Biochemist: Which surface does this 65-residue minibinder cover? The target is a winged helix-turn-helix domain-containing protein from Pseudomonas, and these are the sequences at the start.

Target: ASLLLDPTRMCLIGDYKKLDVSFPEMKILEAFAETRNQILSHDEIARIMGLNITFYDPRALEKSISRLRGKIKGMYGTNAIQSIRGHGYRLVRGLISTA

Starting binder: QSFFDAMDELEDRLPEEEFNFVINNFDEVFDEVEELVKEGDTFQEMYDKAREVSDRKFEEYLANQ

Folding the sequences together gives this model.
Amino acid sequence: ASLLLDPTRMCLIGDYKKLDVSFPEMKILEAFAETRNQILSHDEIARIMGLNITFYDPRALEKSISRLRGKIKGMYGTNAIQSIRGHGYRLVRGLISTA
Amino acid sequence: QSFFDAMDELEDRLPEEEFNFVINNFDEVFDEVEELVKEGDTFQEMYDKAREVSDRKFEEYLANQ
């Protein structure tokens, strides 16, 4: 794995750098790292974010994921998160492990 | 999801200084682009709108330094 998620310090570590993440961002990254295929559905992410999965605003979810992607790109130069049309998002396989 | 990809493309094409501005002001840039994007926009149209917003906000930022 190229990057290490440290849940205690709430940061993503690599290349002698660290990227601070919010608690929801940490939980999302953790959930990605724990899934077999590195895929999370919209509803799974909404649940992690504490949104009401019955009627959450999809724009709020998209904005949060897009911001997280940009932060990782800015610190580490990698496009870590891809959309899966109509379903959810995928983390690049093998990119992140948990400590 | 096409909007998600258009924002990703914006980030990939921006010069380093403008990219840093966008990341540091992400919510404002994202929200303004989202307001301009309309149902039915092509990927290129969404990208062009994103680039226009980013360039304008960055120029304003530079002028106010």
């Amino acid at each position: 794995a190229s990057l290490l998620l440290d849940p205690t310090r709430m940061c993503l570590i690599g290349d002698y750098k660290k990227l601070d993440v919010s608690f929801p961002e940490m939980k999302i990254l953790e959930a990605f790292a724990e899934t077999r295929n590195q895929i999370l559905s919209h509803d799974e992410i909404a649940r992690i974010m504490g949104l009401n999965i019955t009627f959450y605003d999809p724009r709020a979810l998209e904005k949060s994921i897009s911001r997280l992607r940009g932060k990782i790109k800015g610190m580490y130069g990698t496009n870590a998160i891809q959309s899966i049309r109509g379903h959810g998002y995928r983390l690049v396989r093998g990119l992140i492990s948990t400590a | 999801q096409s909007f998600f990809d258009a924002m990703d493309e914006l980030e990939d094409r921006l010069p380093e200084e403008e990219f840093n501005f966008v990341i540091n002001n992400f919510d404002e840039v994202f929200d303004e682009v989202e307001e301009l994007v309309k149902e039915g926009d092509t990927f290129q149209e969404m990208y062009d709108k994103a680039r226009e917003v980013s360039d304008r906000k960055f120029e304003e930022y530079l002028a106010n330094q």

Structural biologist: Mostly a helical stretch of the target from R59 to M75, plus loop residues such as R85. It is rich in positive charge, with R59, K63, R67, R69, K71 and K73, while S66, G70 and G74 are small and E62 is acidic. The binder meets it with two helices. On helix 1, F4 sits near E62 and R69, and D8, E11 and D12 pair with target lysines and arginines. On helix 2, F19, I23, F26 and F30 lie against the target, with D27, D31 and E34 among them. Structures and binding outcomes alike are computed by a model, not measured.

Biochemist: The first candidate trims three greasy binder residues: F4V on helix 1, with F19L and I23V on helix 2. Is the predicted binding going down?

Structural biologist: No, it is predicted to go up, so all three substitutions enter the reference. F4 touches a broad patch including I65, S66, R69 and Y89, whereas V4 keeps only E62. L19 still rests on K73 and G74, and V23 keeps G70 and adds K71. D8 and E11 lose their salt bridges with K73, but D8 gains a hydrogen bond to S66. Smaller side chains may simply fit better here, though the three changes cannot be separated.

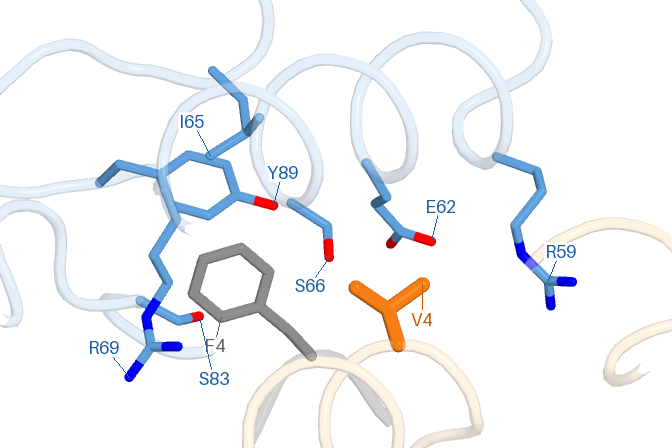
Close-up of F4V near the target's R59, E62, S66, R69 and Y89, with the old side chain gray, the new one orange and target residues blue. Each close-up shows one of several predicted models, with close polar atoms joined by dashes; the description keeps to bonds found in a majority of the models.

Biochemist: Next, E11D on helix 1 together with F30W on helix 2. Good or bad for predicted binding?

Structural biologist: Good, by the model's estimate, and both carry forward. E11 forms a salt bridge with R69 and hydrogen bonds to S66 and the backbone of G70. The shorter D11 makes only slight contact with that area. F30 lies against R59 and K63, while W30 covers K63 and S66. The larger aromatic surface of tryptophan may make up for what position 11 gives away, but the pair is only tested together.

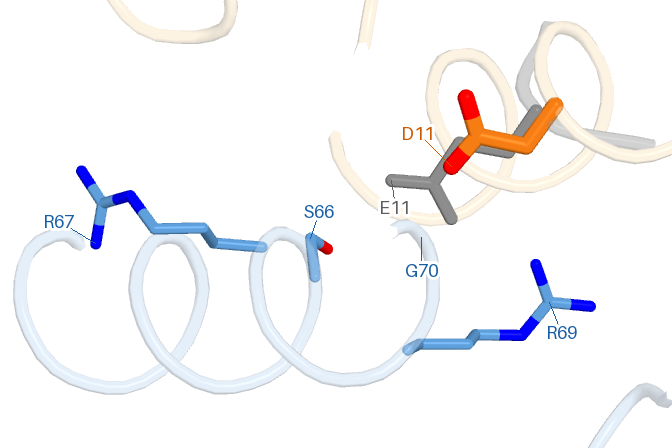
Close-up of E11D beside the target's S66, R67, R69 and G70.

Biochemist: Now three acidic positions on helix 2: D27E, D31E and E34G. Does this set reduce the binder's predicted affinity for the target?

Structural biologist: Yes, it is predicted to reduce it by a large margin, so the reference stays. E27 keeps the salt bridges that D27 makes with K63 and R67. E31, however, loses the one D31 makes with K63, and G34 gives up a faint contact with R59. The whole pose also shifts. Keeping the charge at 27 and 31 is evidently not enough in this combination, but the contacts do not show which substitution does the harm.

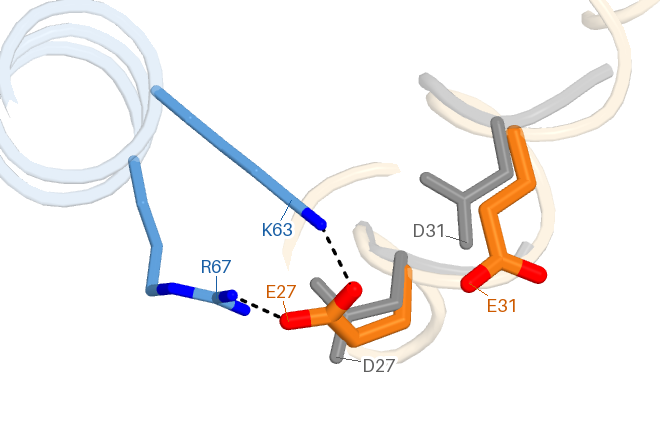
Close-up of D27E and D31E facing the target's K63 and R67.

Biochemist: V23 sits mid-helix 2 against G70 and K71. What is the predicted verdict on V23E?

Structural biologist: Unfavorable: far weaker predicted binding, from this one substitution. E23 still touches both G70 and K71, so the contact list does not explain the drop. A likely reason is that a charged side chain is poorly suited to a spot where a small greasy one sits, even with lysines nearby. V23 stays.

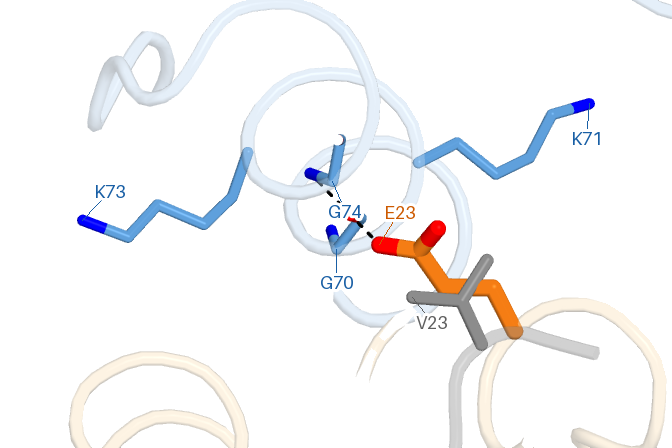
Close-up of V23E with the target's G70, K71, K73 and G74.

Biochemist: F26, also on helix 2, lies across K63, S66 and R67. Tighter or looser after F26Q?

Structural biologist: Looser, and by a lot in the prediction. The model gives no trustworthy placement for Q26, so its new contacts cannot be read. The inference is that polar glutamine cannot replace the greasy aromatic surface that F26 lays over those three residues. The reference keeps F26.

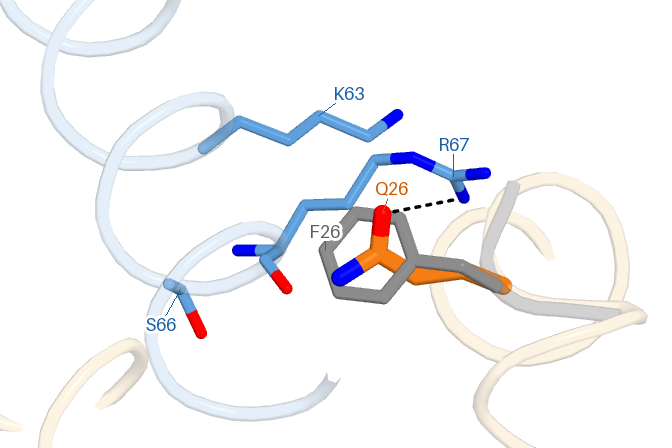
Close-up of F26Q beside the target's K63, S66 and R67.

Biochemist: The next candidate combines D8S and D11W on helix 1 with D31L on helix 2. After these, is the predicted binding going down?

Structural biologist: Yes, it goes down sharply in the model, and none is kept. D8 hydrogen-bonds to S66 and rests on R69, D11 makes marginal contact, and D31 holds a salt bridge with K63. The variant's own pose is too uncertain to compare. Removing three negative charges opposite a basic surface is a plausible cause, but the shares of blame are unknown.

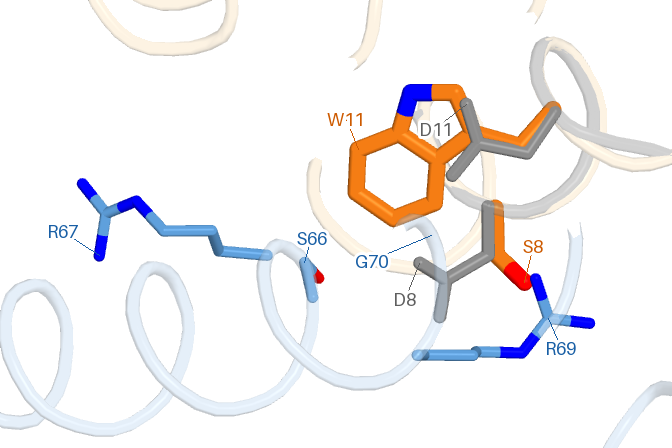
Close-up of D8S and D11W near the target's S66, R67, R69 and G70, with the variant laid onto the earlier design's pose.

Biochemist: D12H on helix 1, with F26Y and W30D on helix 2: good or bad for predicted binding?

Structural biologist: Bad, with a large predicted loss. In the reference, D12 forms a salt bridge with R69, F26 covers K63, S66 and R67, and W30 covers K63 and S66. No reliable pose shows what replaces those contacts. The set removes an acid at 12 and a large aromatic at 30, either of which could plausibly hurt, so F26Y cannot be judged from it. The reference is unchanged.

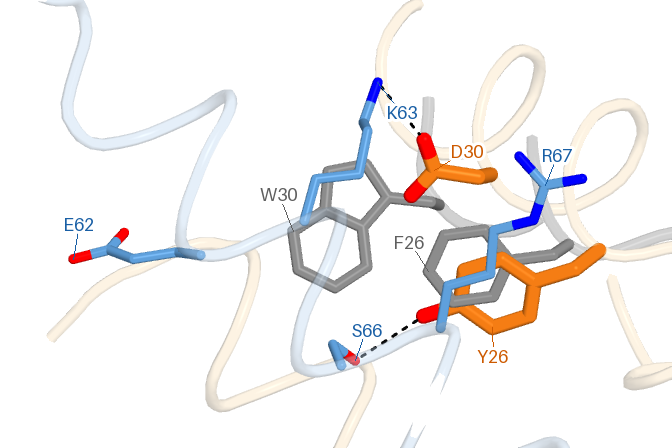
Close-up of F26Y and W30D near the target's E62, K63, S66 and R67.

Biochemist: N20 is at the start of helix 2 and only grazes G74. Does N20F reduce the predicted affinity?

Structural biologist: Yes, the model expects it to be reduced, though not as drastically as in the last few candidates. F20 actually lies more firmly against G74 than N20 does. More contact therefore does not bring a better prediction, perhaps because such a bulky ring is awkward beside glycine. N20 remains.

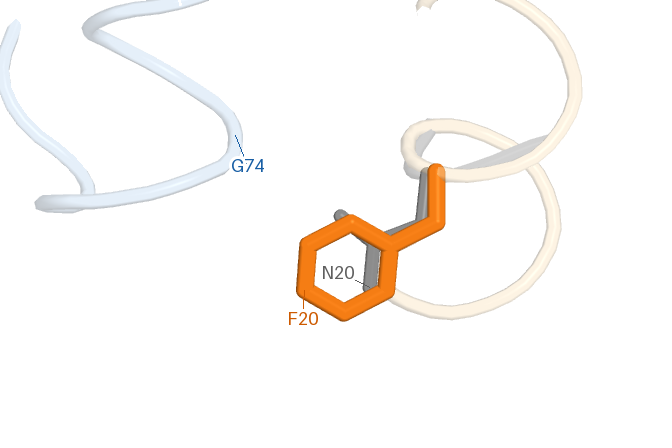
Close-up of N20F at the target's G74.

Biochemist: What is the predicted verdict on D11M with L19F and D27T?

Structural biologist: Unfavorable: much weaker predicted binding, and the reference stands. M11 settles on G70, and F19 touches G70 and G74 but no longer K73. T27 loses the salt bridges D27 makes with K63 and R67, leaving a faint touch on K63. D12 gains a salt bridge with K73, yet the total still falls. Loss of the charge at 27 is a reasonable suspect, not a proven one, since three positions change.

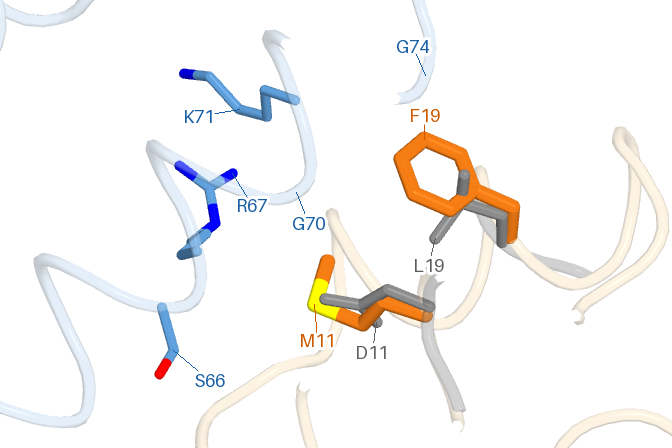
Close-up of D11M and L19F near the target's S66, R67, G70, K71 and G74, with the old binder laid onto the new pose.

Biochemist: Back to position 26, this time with a larger aromatic. Tighter or looser after F26W?

Structural biologist: Looser, and the predicted loss is large. W26 still rests on S66 and R67, and its side chain gains a hydrogen bond to the backbone of K63, in place of the packing F26 has there. Being aromatic is therefore not sufficient. Tryptophan's extra bulk is the likely problem, and F26 is retained.

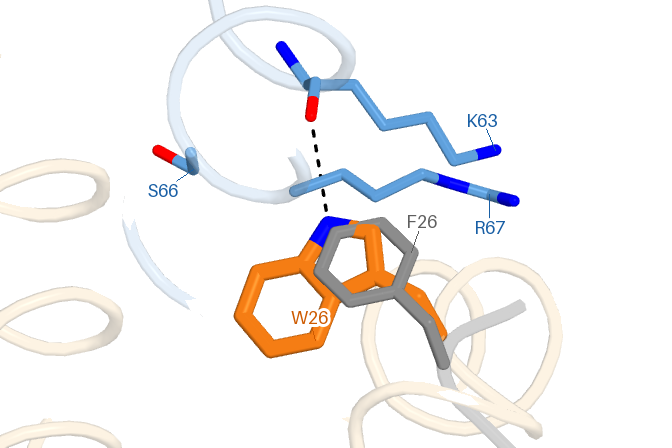
Close-up of F26W with the target's K63, S66 and R67.

Biochemist: Then D12E on helix 1 with F26Y on helix 2. Is the predicted binding going down?

Structural biologist: Yes, far down, according to the model. D12 pairs with R69, and glutamate keeps that negative charge while being longer. Tyrosine keeps the ring of F26 and adds a hydroxyl. Both are modest changes, and with no dependable pose for either residue, the contacts offer no explanation. Neither is adopted.

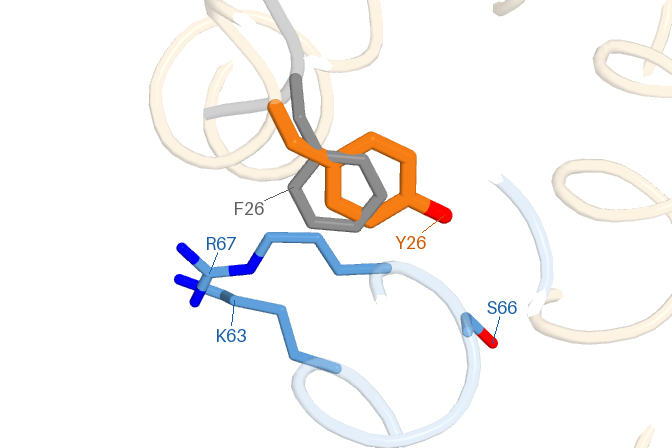
Close-up of F26Y near the target's K63, S66 and R67.

Biochemist: V4L on helix 1 and V23A on helix 2 adjust the size of two greasy residues. Good or bad for predicted binding?

Structural biologist: Bad, and heavily so in the prediction. V4 touches E62, and V23 touches G70 and K71. The variant's placement is too uncertain to show what becomes of those contacts. Leucine is larger than valine and alanine is smaller, so either a crowded position 4 or an underfilled position 23 could be responsible. The reference keeps both valines.

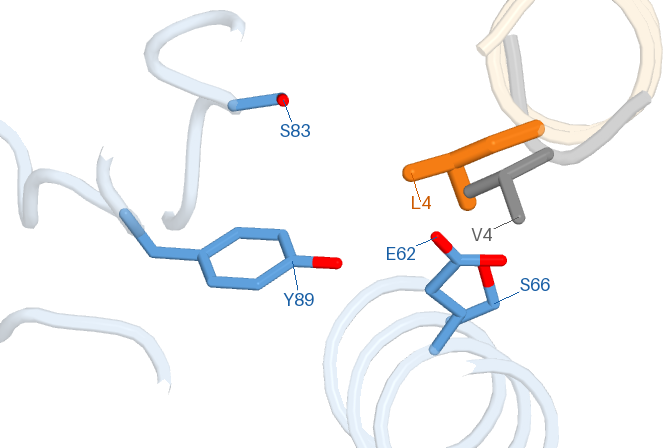
Close-up of V4L near the target's E62, S66, S83 and Y89.

Biochemist: Does D8E, paired with V23L, reduce the predicted affinity?

Structural biologist: Yes, it is predicted to be reduced, by a clear but not extreme amount. D8 hydrogen-bonds to S66 and rests on R69, with a backbone hydrogen bond to R69 as well. E8 only rests on R69. L23 stays on G70 but leaves K71, while Q1 picks up R85. Both new side chains are larger than the old ones, which may disturb a close fit. The two effects stay entangled, and the reference holds.

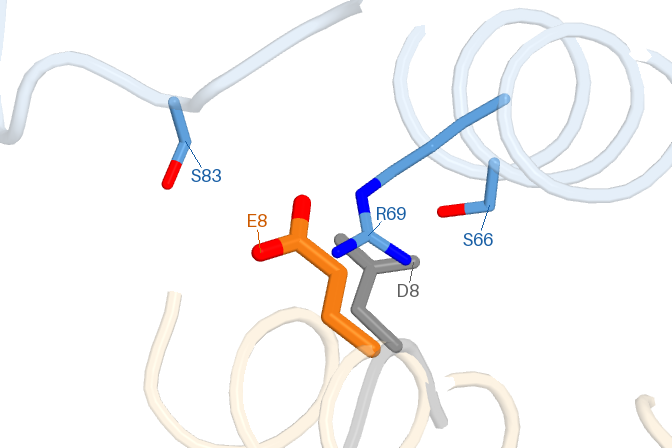
Close-up of D8E beside the target's S66, R69 and S83.

Biochemist: W30 lies over K63 and S66 from helix 2. What is the predicted verdict on W30Q alone?

Structural biologist: Unfavorable: far weaker predicted binding. Q30 has no placement worth interpreting, but this is a single substitution, so the loss belongs to position 30. The likely reason is that glutamine lacks the broad aromatic surface tryptophan spreads over K63 and S66. W30 stays.

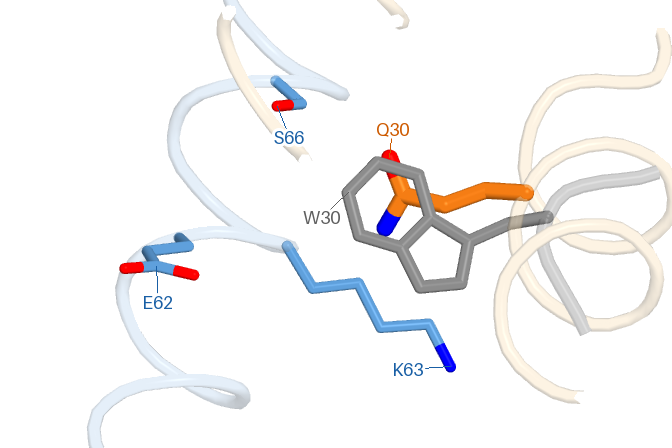
Close-up of W30Q with the target's E62, K63 and S66.

Biochemist: D11 makes only light contact with S66, R69, G70 and K73. Tighter or looser after D11I?

Structural biologist: Tighter, by prediction, and I11 joins the reference. It rests properly on S66 and G70. Around it, the backbone of D12 gains a hydrogen bond to K73, N20 settles on G74, and D27 adds packing on K63 to its salt bridges. The inference is that a greasy side chain is worth more here than a charge that is hardly used.

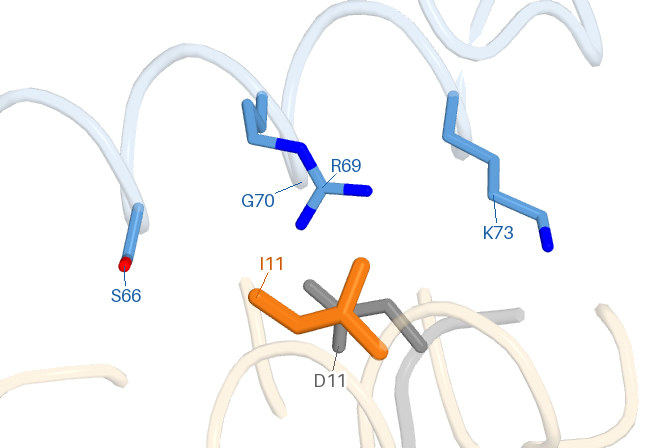
Close-up of D11I beside the target's S66, R69, G70 and K73.

Biochemist: On this updated reference, F26Y is combined with D31T, both on helix 2. Is the predicted binding going down?

Structural biologist: No, it stays about level, so the reference is not replaced. Y26 keeps the contacts of F26 with K63, S66 and R67 and adds a hydrogen bond to S66. T31 loses the salt bridge between D31 and K63. I11 and W30 also let go of S66. Either both substitutions are nearly neutral, or the tyrosine's new hydrogen bond offsets the lost charge pair.

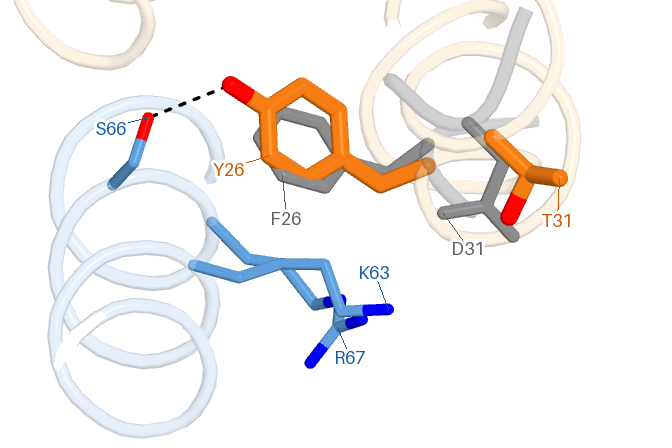
Close-up of F26Y and D31T near the target's K63, S66 and R67.

Biochemist: Finally, F26Y with V4I on helix 1 and E35S on helix 2. Good or bad for predicted binding?

Structural biologist: Bad: the model puts it plainly below the reference. I4 stays on E62 as V4 does, and position 35 has no lasting target contact before or after. Y26 again hydrogen-bonds to S66 but no longer rests on K63, and I11 loses S66. Those lost contacts may account for the drop, though no single substitution can be blamed.

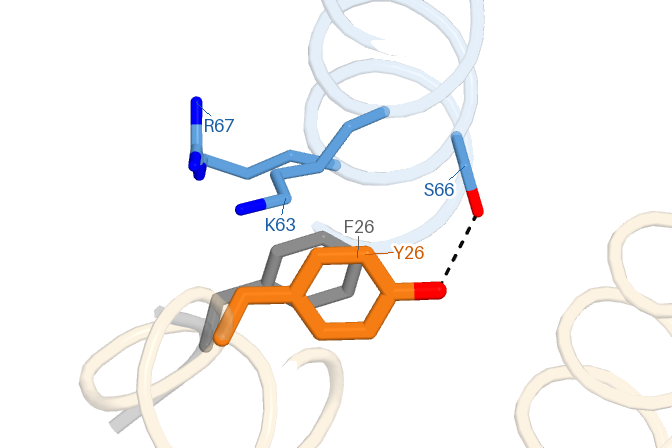
Close-up of F26Y with the target's K63, S66 and R67.

Biochemist: So which design stands as the overall best?

Structural biologist: The reference carrying F4V, E11I, F19L, I23V and F30W, with position 11 having passed through aspartate. It is predicted to bind far better than the start, with a confidently modelled interface. Whether it binds in reality is unknown.

Best binder: QSFVDAMDELIDRLPEEELNFVVNNFDEVWDEVEELVKEGDTFQEMYDKAREVSDRKFEEYLANQ

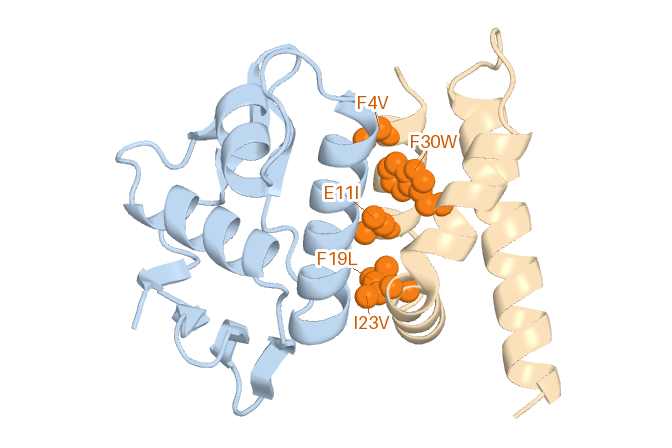
The whole final complex, with the target pale blue, the binder pale orange and the side chains that differ from the start as orange spheres.

Biochemist: What, then, does this target want from a binder?

Structural biologist: The predictions favor a greasy core ringed by acids. The clearest lessons come from single substitutions. Position 26 wants phenylalanine over K63, S66 and R67: glutamine and tryptophan both cost a great deal, while tyrosine is level in one combination and worse in others. Position 30 wants a broad aromatic, since tryptophan serves well over K63 and S66 and glutamine does not. Position 23 wants a small greasy side chain against G70 and K71. Valine is the best seen and glutamate is poor, while alanine and leucine appear only in losing pairs. Position 11 favors isoleucine on S66 and G70, but methionine and tryptophan fall in mixed sets, so greasiness alone is no guarantee. Position 20 is better left as asparagine than filled with phenylalanine beside G74.

Other positions are less certain because their changes always come in company. Valine at 4 and leucine at 19 belong to the best design. Aspartates at 8, 12 and 27 sit well opposite R69, K63 and R67, and every set that alters them is predicted to lose. D31 pairs with K63 but may be dispensable, given the level result with threonine. The things to avoid are a charge at 23, a polar side chain in place of the aromatics at 26 or 30, and added bulk at 20 or 26 merely to gain contact.